Mutating a minibinder against an oxidoreductase dimerisation domain

A binder at this site must cover greasy side chains on a set of strands while accommodating the charged and polar groups around them. Burying hydrocarbon is generally favorable, but a polar group that loses its water needs a new partner. The target is a pyridine nucleotide-disulphide oxidoreductase dimerisation domain-containing protein from a Deltaproteobacteria bacterium, and the binder is a helical protein of 90 residues.

Target sequence: MDLRVVPRVTFTDPGIASVGLTEAQAGERGVDVAVATLPMTHVPRALAARDTRGLVKLVADAKTNLLVGAHVLAPEAGEMIQAAAMMIRFDLRVDQIAAMLHPYLTNAEALKLACLAFTKDVEKLSCCAA

Starting binder: SRREMKRLLREATRLFFRGDPADADRLISLMARLYAILVELAPNDPTYRIAARIAKRLLERIVDEYRRTGVIPVFEAEQFLVLMDIMNVQ

Here is the predicted structure of the unmutated complex.
Amino acid sequence: MDLRVVPRVTFTDPGIASVGLTEAQAGERGVDVAVATLPMTHVPRALAARDTRGLVKLVADAKTNLLVGAHVLAPEAGEMIQAAAMMIRFDLRVDQIAAMLHPYLTNAEALKLACLAFTKDVEKLSCCAA
Amino acid sequence: SRREMKRLLREATRLFFRGDPADADRLISLMARLYAILVELAPNDPTYRIAARIAKRLLERIVDEYRRTGVIPVFEAEQFLVLMDIMNVQ
Repeated sequence: MDLRVVPRVTFTDPGIASVGLTEAQAGERGVDVAVATLPMTHVPRALAARDTRGLVKLVADAKTNLLVGAHVLAPEAGEMIQAAAMMIRFDLRVDQIAAMLHPYLTNAEALKLACLAFTKDVEKLSCCAA
Repeated sequence: SRREMKRLLREATRLFFRGDPADADRLISLMARLYAILVELAPNDPTYRIAARIAKRLLERIVDEYRRTGVIPVFEAEQFLVLMDIMNVQ
């Protein structure tokens, strides 16, 4: 059993959901930390729902490009965090996640967009999300 | 400042996971300082205002429970620190 991937959900409005290492936790462990953040204002589903509160923060090991943490303040955060838990459990790299098929209009799409934000300008992502 | 927030957050994270009851007063103090910084970072940003509201409620519950029982509620403290980490973006 891999306890690193136990998701936590707080039912605030908007919700908080978290899995894996925070930036602070990764830093304490000596990980070569890379961080990406994506405001929900850049997420097509959030725009369509007219609810763009929050942001997504991803933590990766810069040496391996493995996703090691995902932390969400957003509507439906608990639904989003399940996908992140699977990505971390099965050792997916940021580049692999970014290359996955585009999901339907869901807040979970934000995870792919946030992976792209490690290497791309967030402003350009809104034009290229399709 | 965001640099100060990052340092305080790493220290608070260390104390939280160590879980030593002797550190409880210090951990509460660090969380209060983190909240104060969050409030000042981006007062006109709607997401920061929402995060500050949520953080305040979490901190009030943590302090109330600690005052009543002498024990920091683990779940609420963890979620407070996660929220601080989320909002400490570069």

All structures and effects on binding here are computed predictions, not measurements. Every mutation is in the binder. Each mutant is compared with the parent, the best design so far, and its mutations are kept only if it improves on that parent.

If you tried D85→S, what binding outcome would you anticipate?

Result: A predicted decline. In binder helix 4, D85 forms a salt bridge with target K57 and hydrogen bonds to the backbone of target E23 and A24, at the start of a helix. Serine loses these, keeping only a backbone bond to K57 and contact with target T22. The carboxylate seems worth having despite the nearby negative charge of E23.

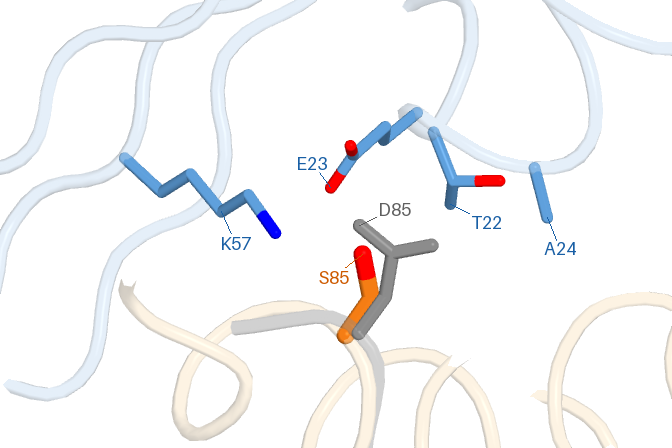
D85→S beside target T22, E23, A24 and K57, with the old side chain gray, the new one orange and target residues blue. Only one of the repeated predictions is pictured each time, with dashes for its possible hydrogen bonds; the description keeps to bonds found in a majority of the models.

Does the mutant with L9→F, I50→V, L83→V and D85→Q outperform the parent?

Result: No, it is predicted to underperform badly. F9 settles against target A24, and both valines keep their predecessors' partners. Q85 hydrogen bonds to target K57 and H71 but gives up the salt bridge and the bonds to the E23 and A24 backbone, a plausible part of the loss.

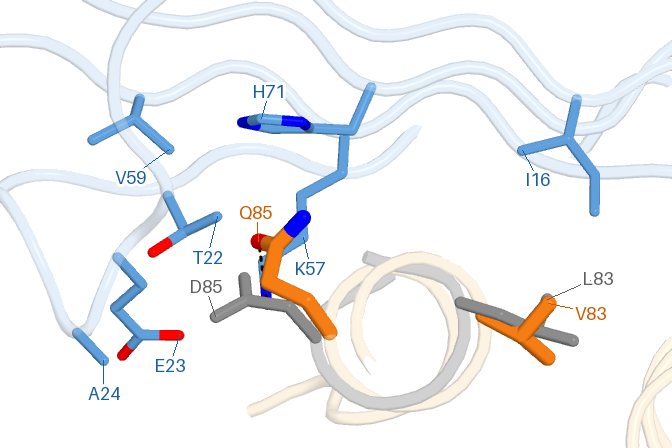
D85→Q and L83→V near target I16, T22, E23, K57 and H71.

After Q79→M, does the binder bind more or less avidly?

Result: More avidly, the prediction suggests. In helix 4, Q79 hydrogen bonds to target T10. Methionine trades that bond for wider contact with target R8, T10 and I16, so a flexible nonpolar chain appears to suit these strands. This mutant becomes the parent.

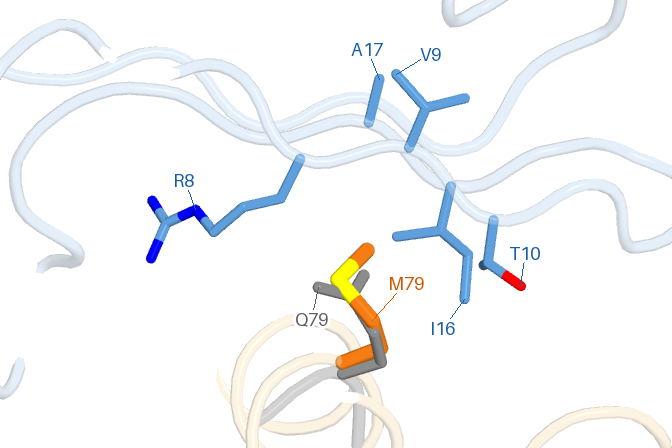
Q79→M among target R8, V9, T10, I16 and A17.

Relative to the parent, is K6→R a tighter or looser binder?

Result: Neither; predicted affinity is about equal. In this parent, K6 of helix 1 only grazes target E23, and arginine finds no lasting partner, so little is at stake.

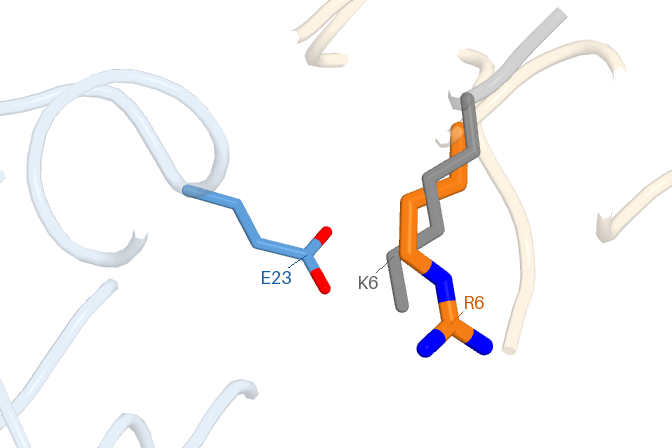
K6→R near target E23.

What would you anticipate from F17→E, D25→E, D45→S and V89→S together?

Result: A predicted improvement. Like phenylalanine, E17 in helix 1 rests on target Q25, but it adds a hydrogen bond there and a salt bridge to target R29. S89 in helix 4 exchanges valine's contact with target T37 for a hydrogen bond to target K57. Binder positions 25 and 45 stay off the interface. The new polar pairings may help, though neither is tested alone. All four mutations carry forward.

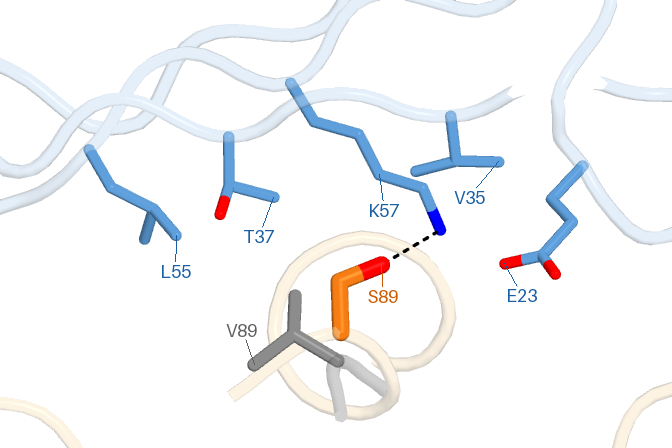
V89→S near target E23, V35, T37, L55 and K57.

Does combining I54→P, R57→E, E78→D and N88→S outperform the parent?

Result: Yes, it is predicted to outperform. In helix 3, P54 keeps isoleucine's contact with target T12 but loses target P14. D78 preserves the salt bridge to target R8, while binder E57 and S88 only brush the surface. Elsewhere, binder M79 reaches target V9, binder V82 reaches target H71, and binder R53 no longer crowds the like-charged target R53. A better overall fit may be responsible. This mutant is the new parent.

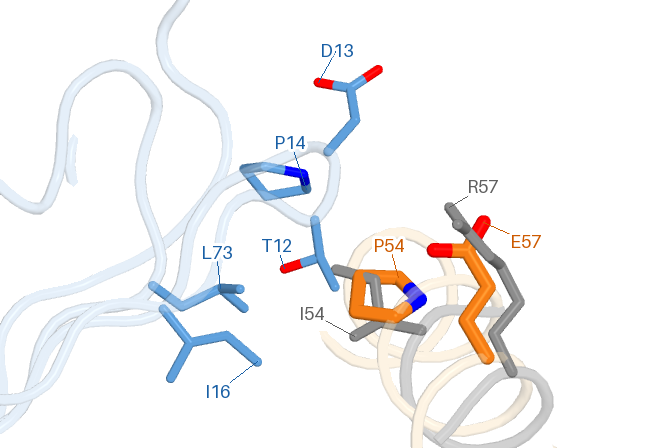
I54→P and R57→E near target T12, D13, P14 and I16.

After P54→L, R61→Y, F75→S and I86→R, is binding more or less avid?

Result: Much less avid in the prediction, which yields no reliable bound arrangement. In the parent, binder F75 lies on target T10, and binder I86 nestles against target L55, H71 and V72. Putting a charge in that largely nonpolar site could be costly, but the mutant offers no contacts to check.

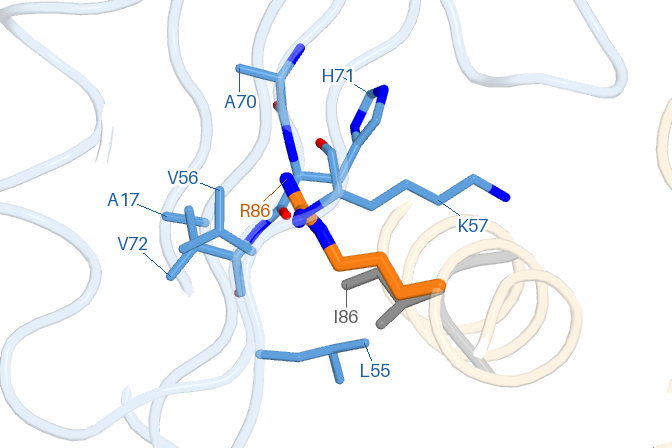
I86→R, laid onto the parent's pose, near target L55, K57, H71 and V72.

Is the mutant with K6→L, F75→Y, I86→L and Q90→R tighter or looser?

Result: Looser, as modelled. L6 cannot keep lysine's salt bridge to target E23, L86 loses target V72, and R90 leaves target L55. Y75 moves from target T10 to R8 and bonds to the backbone of target V9, apparently without offsetting the losses.

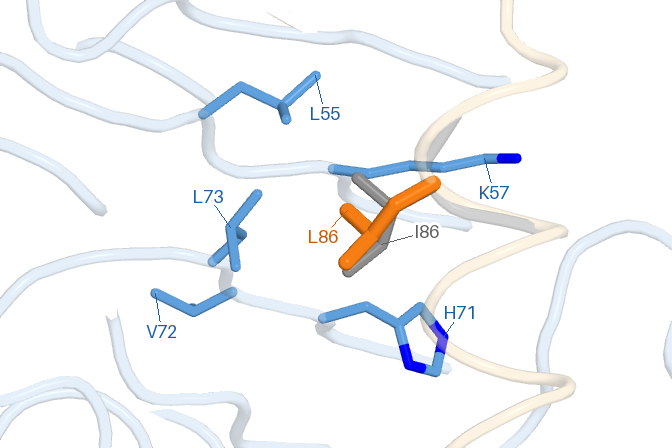
I86→L among target L55, K57, H71, V72 and L73.

If you tried K6→R, E17→P, E57→D and D78→N, what would you anticipate?

Result: Essentially no predicted change. R6 keeps the bridge to target E23, and binder position 57 has little contact to lose. Yet P17 abandons target Q25 and R29, and N78 loses the bridge to target R8. These two salt bridges appear dispensable, perhaps because water competes well for such charges.

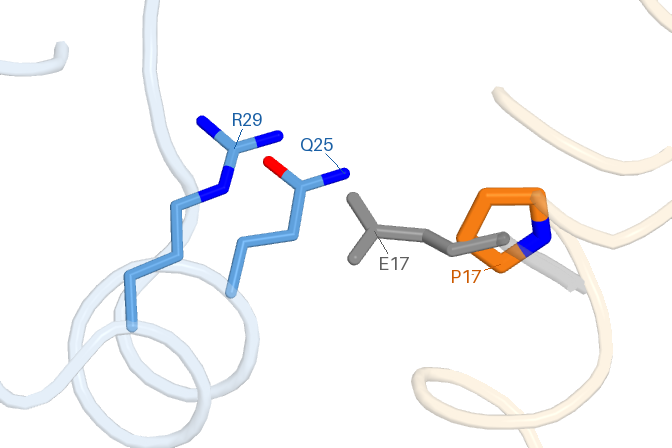
E17→P near target Q25 and R29.

Does the mutant with E17→Q, E57→S, V82→Q and S89→W outperform the parent?

Result: No, it is predicted to fall far short. Q82 hydrogen bonds to target S18 but loses valine's contact with target H71. Bulky W89 lies on target T37, giving up the bond to target K57. Since binder positions 17 and 57 have just tolerated change, these helix 4 mutations are the likelier causes.

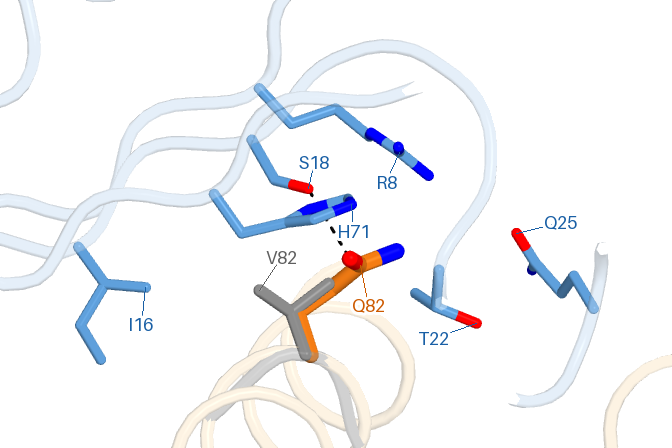
V82→Q near target I16, S18, T22 and H71.

After E17→Q, I50→V, E57→G and S88→Q, is binding more or less avid?

Result: Apparently neither; predicted binding looks unchanged. V50 covers target P14 and R53 as isoleucine does, Q88 gains a hydrogen bond to target E23, and G57 gives up only a glancing contact. Q17 still touches target Q25 without bridging to R29, again suggesting that the bridge is optional.

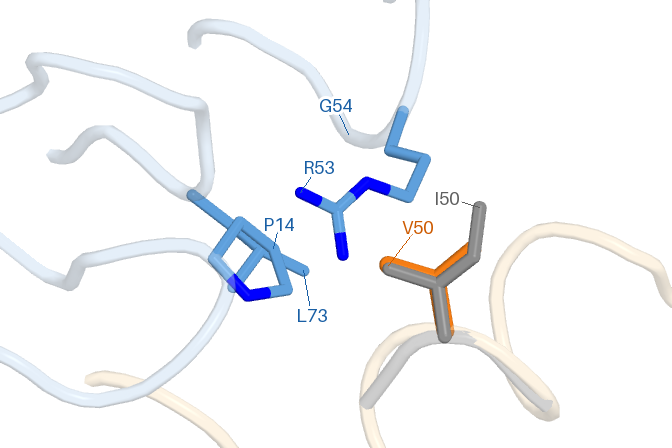
I50→V near target P14, R53, G54 and L73.

Do L9→M, T13→D, R14→A and L83→F make a tighter or looser binder?

Result: A far looser one, by prediction. Binder positions 9 and 14 lose only faint contacts, but D13 forfeits threonine's hold on target A24 and Q25, and binder E17 also slips off Q25. F83 retains leucine's partners, target I16 and L73. Helix 1 coming away may contribute, though a poorly fitting ring cannot be excluded.

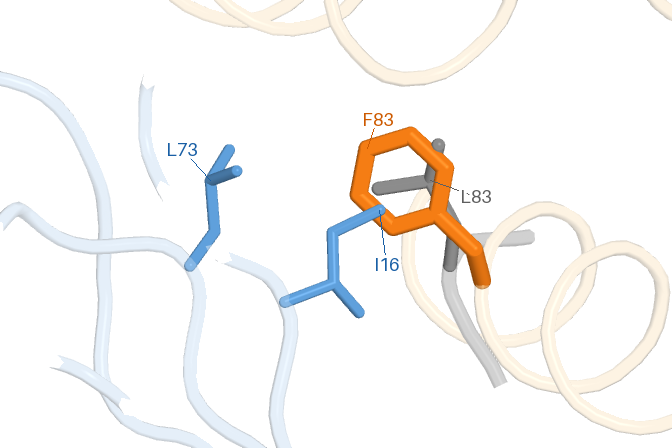
L83→F beside target I16 and L73.

What outcome would you anticipate from D85→A?

Result: A predicted decline. Alanine keeps the backbone bond to target K57 but loses the salt bridge and the hydrogen bonds to target T22, E23 and A24. Together with serine, this single mutation suggests that aspartate caps the target helix, satisfying its exposed backbone NH groups, while also pairing with K57.

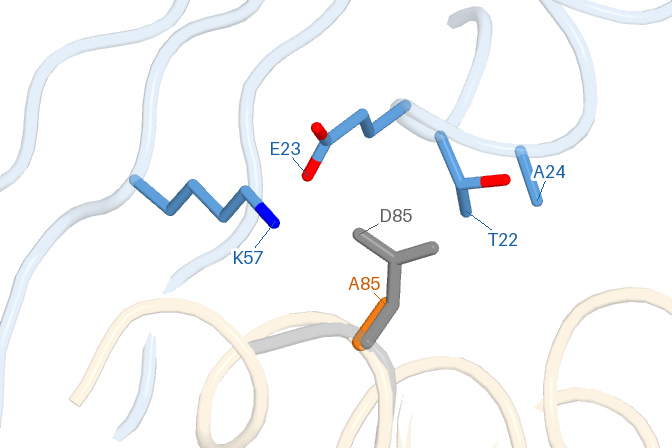
D85→A beside target T22, E23, A24 and K57.

Does combining E57→R, R61→Q, L83→K and S89→D outperform the parent?

Result: No, predicted binding is much worse. Binder positions 57 and 61 lose only marginal contacts. K83 places a charge beside nonpolar target I16 and loses target L73. D89 bridges to target K57 and bonds to T37, but approaches negative target E23. Either of these two new charges could be unfavorable.

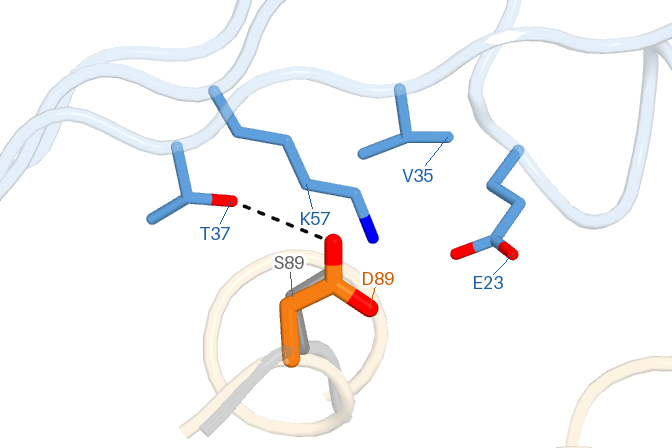
S89→D near target E23, V35, T37 and K57.

After T13→S, P54→N, F75→A and D85→K, is binding more or less avid?

Result: Far less avid, the prediction suggests. The smaller S13 loses target A24 and Q25, and A75 loses target T10. N54 leaves target T12 for a bond to the P14 backbone. K85 reverses the charge that paired with target K57 and drops the helix-capping bonds. Several losses probably add up.

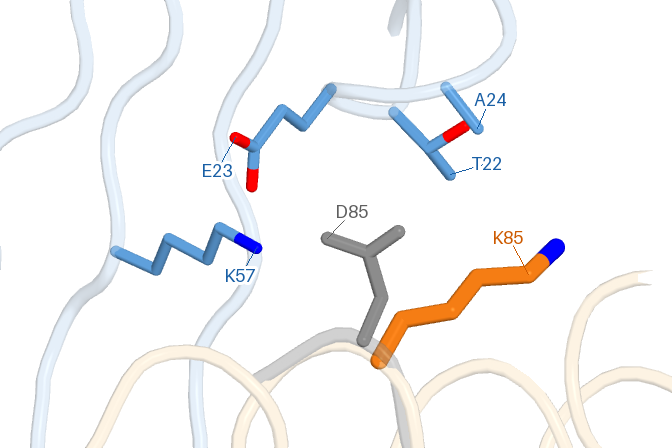
D85→K beside target T22, E23, A24 and K57.

Is the mutant with E17→M, P54→A, E57→L and S89→N tighter or looser?

Result: Neither; modelled affinity matches the parent's. M17 replaces polar bonds with packing along target Q25, E28 and R29, A54 still meets target T12, and L57 has no lasting partner. N89 keeps the hydrogen bond to target K57 and adds one to E23, so a modest neutral polar residue seems adequate there.

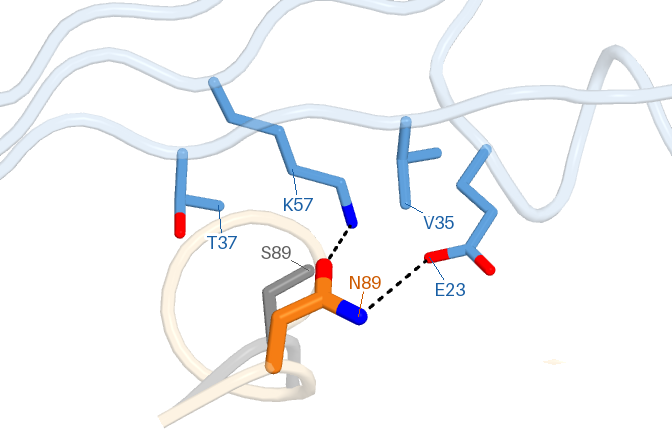
S89→N near target E23, V35, T37 and K57.

If you tried L58→Y, F75→L, D85→P and I86→F, what would you anticipate?

Result: A steep predicted decline. Y58 bonds to target T10 as L75 lets go of it, and F86 extends isoleucine's reach to target K57 and L73. However, P85 removes the carboxylate and may distort helix 4, which could outweigh the added contacts.

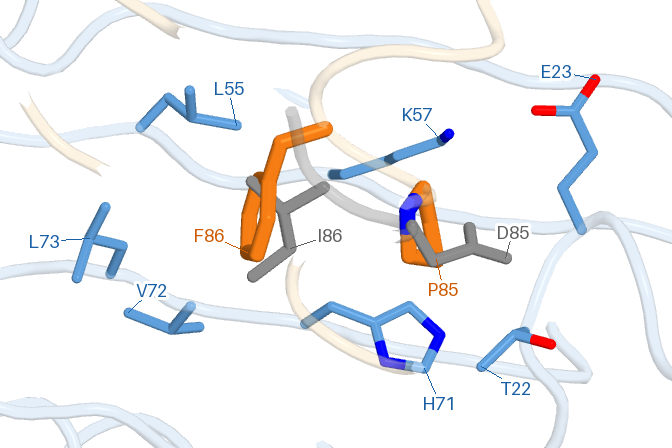
I86→F and D85→P near target T22, E23, L55, K57, H71 and V72.

Does the mutant with R10→Q, D78→N, L83→G and I86→V outperform the parent?

Result: No, it is predicted to underperform. Binder position 10 skims target E28 either way, and N78 loses the bridge to target R8, a loss tolerated earlier. G83 leaves target I16 and L73, and the shorter V86 misses target V72. Reduced nonpolar packing is the likely cost.

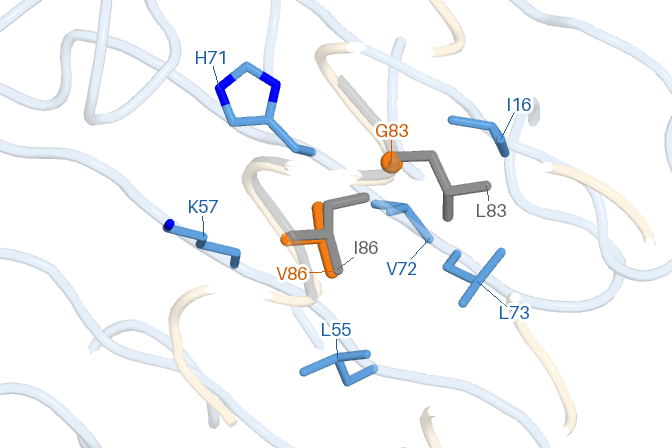
I86→V and L83→G near target I16, L55, H71, V72 and L73.

After L9→K, E17→D, R61→P and I86→L, is binding more or less avid?

Result: Much less avid, as computed. K9 still skims target A24, D17 bonds to target Q25 but loses R29, and L86 here touches more target residues than isoleucine does, adding K57 and L73. These contacts do not explain so large a drop; P61 may disrupt binder helix 3.

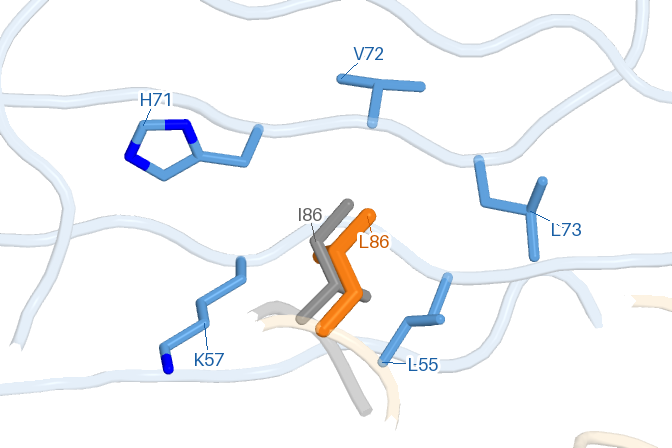
I86→L among target L55, K57, H71, V72 and L73.

The best design overall carries F17→E, D25→E, D45→S, I54→P, R57→E, E78→D, Q79→M, N88→S and V89→S. It has a confidently modelled interface and is predicted to bind far better than the starting binder.

Final binder: SRREMKRLLREATRLFERGDPADAERLISLMARLYAILVELAPNSPTYRIAARPAKELLERIVDEYRRTGVIPVFEADMFLVLMDIMSSQ

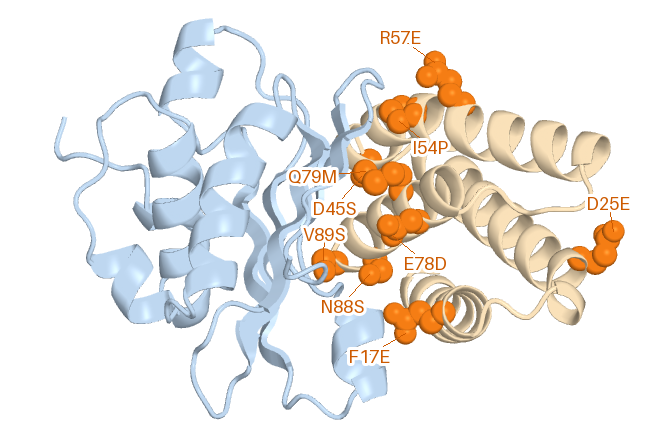
The final complex, with the target pale blue, the binder pale orange and side chains that differ from the start as orange spheres.

The predictions favor an interface carried by binder helix 4. Single mutations give the firmest guidance: methionine is preferred to glutamine at 79, over target R8, V9, T10 and I16, and aspartate is preferred at 85, between target K57 and the helix beginning at E23. Grouped mutations suggest keeping nonpolar binder residues V82 against target S18 and H71, L83 against target I16 and L73, I86 against target L55, H71 and V72, and F75 against target T10. They also favor binder T13 on target A24 and Q25, and serine or asparagine at 89 to bond with target K57.

Binder positions 6, 17, 57, 78 and 88 look more forgiving, as do valine at 50 and alanine at 54. The predictions argue against removing the carboxylate at 85 and, less directly, against charging, shrinking or enlarging the side chains at 83 and 86. Proline needs judging by position: it appears in an improved mutant at 54 and is tolerated at 17, but accompanies large predicted losses at 61 and 85.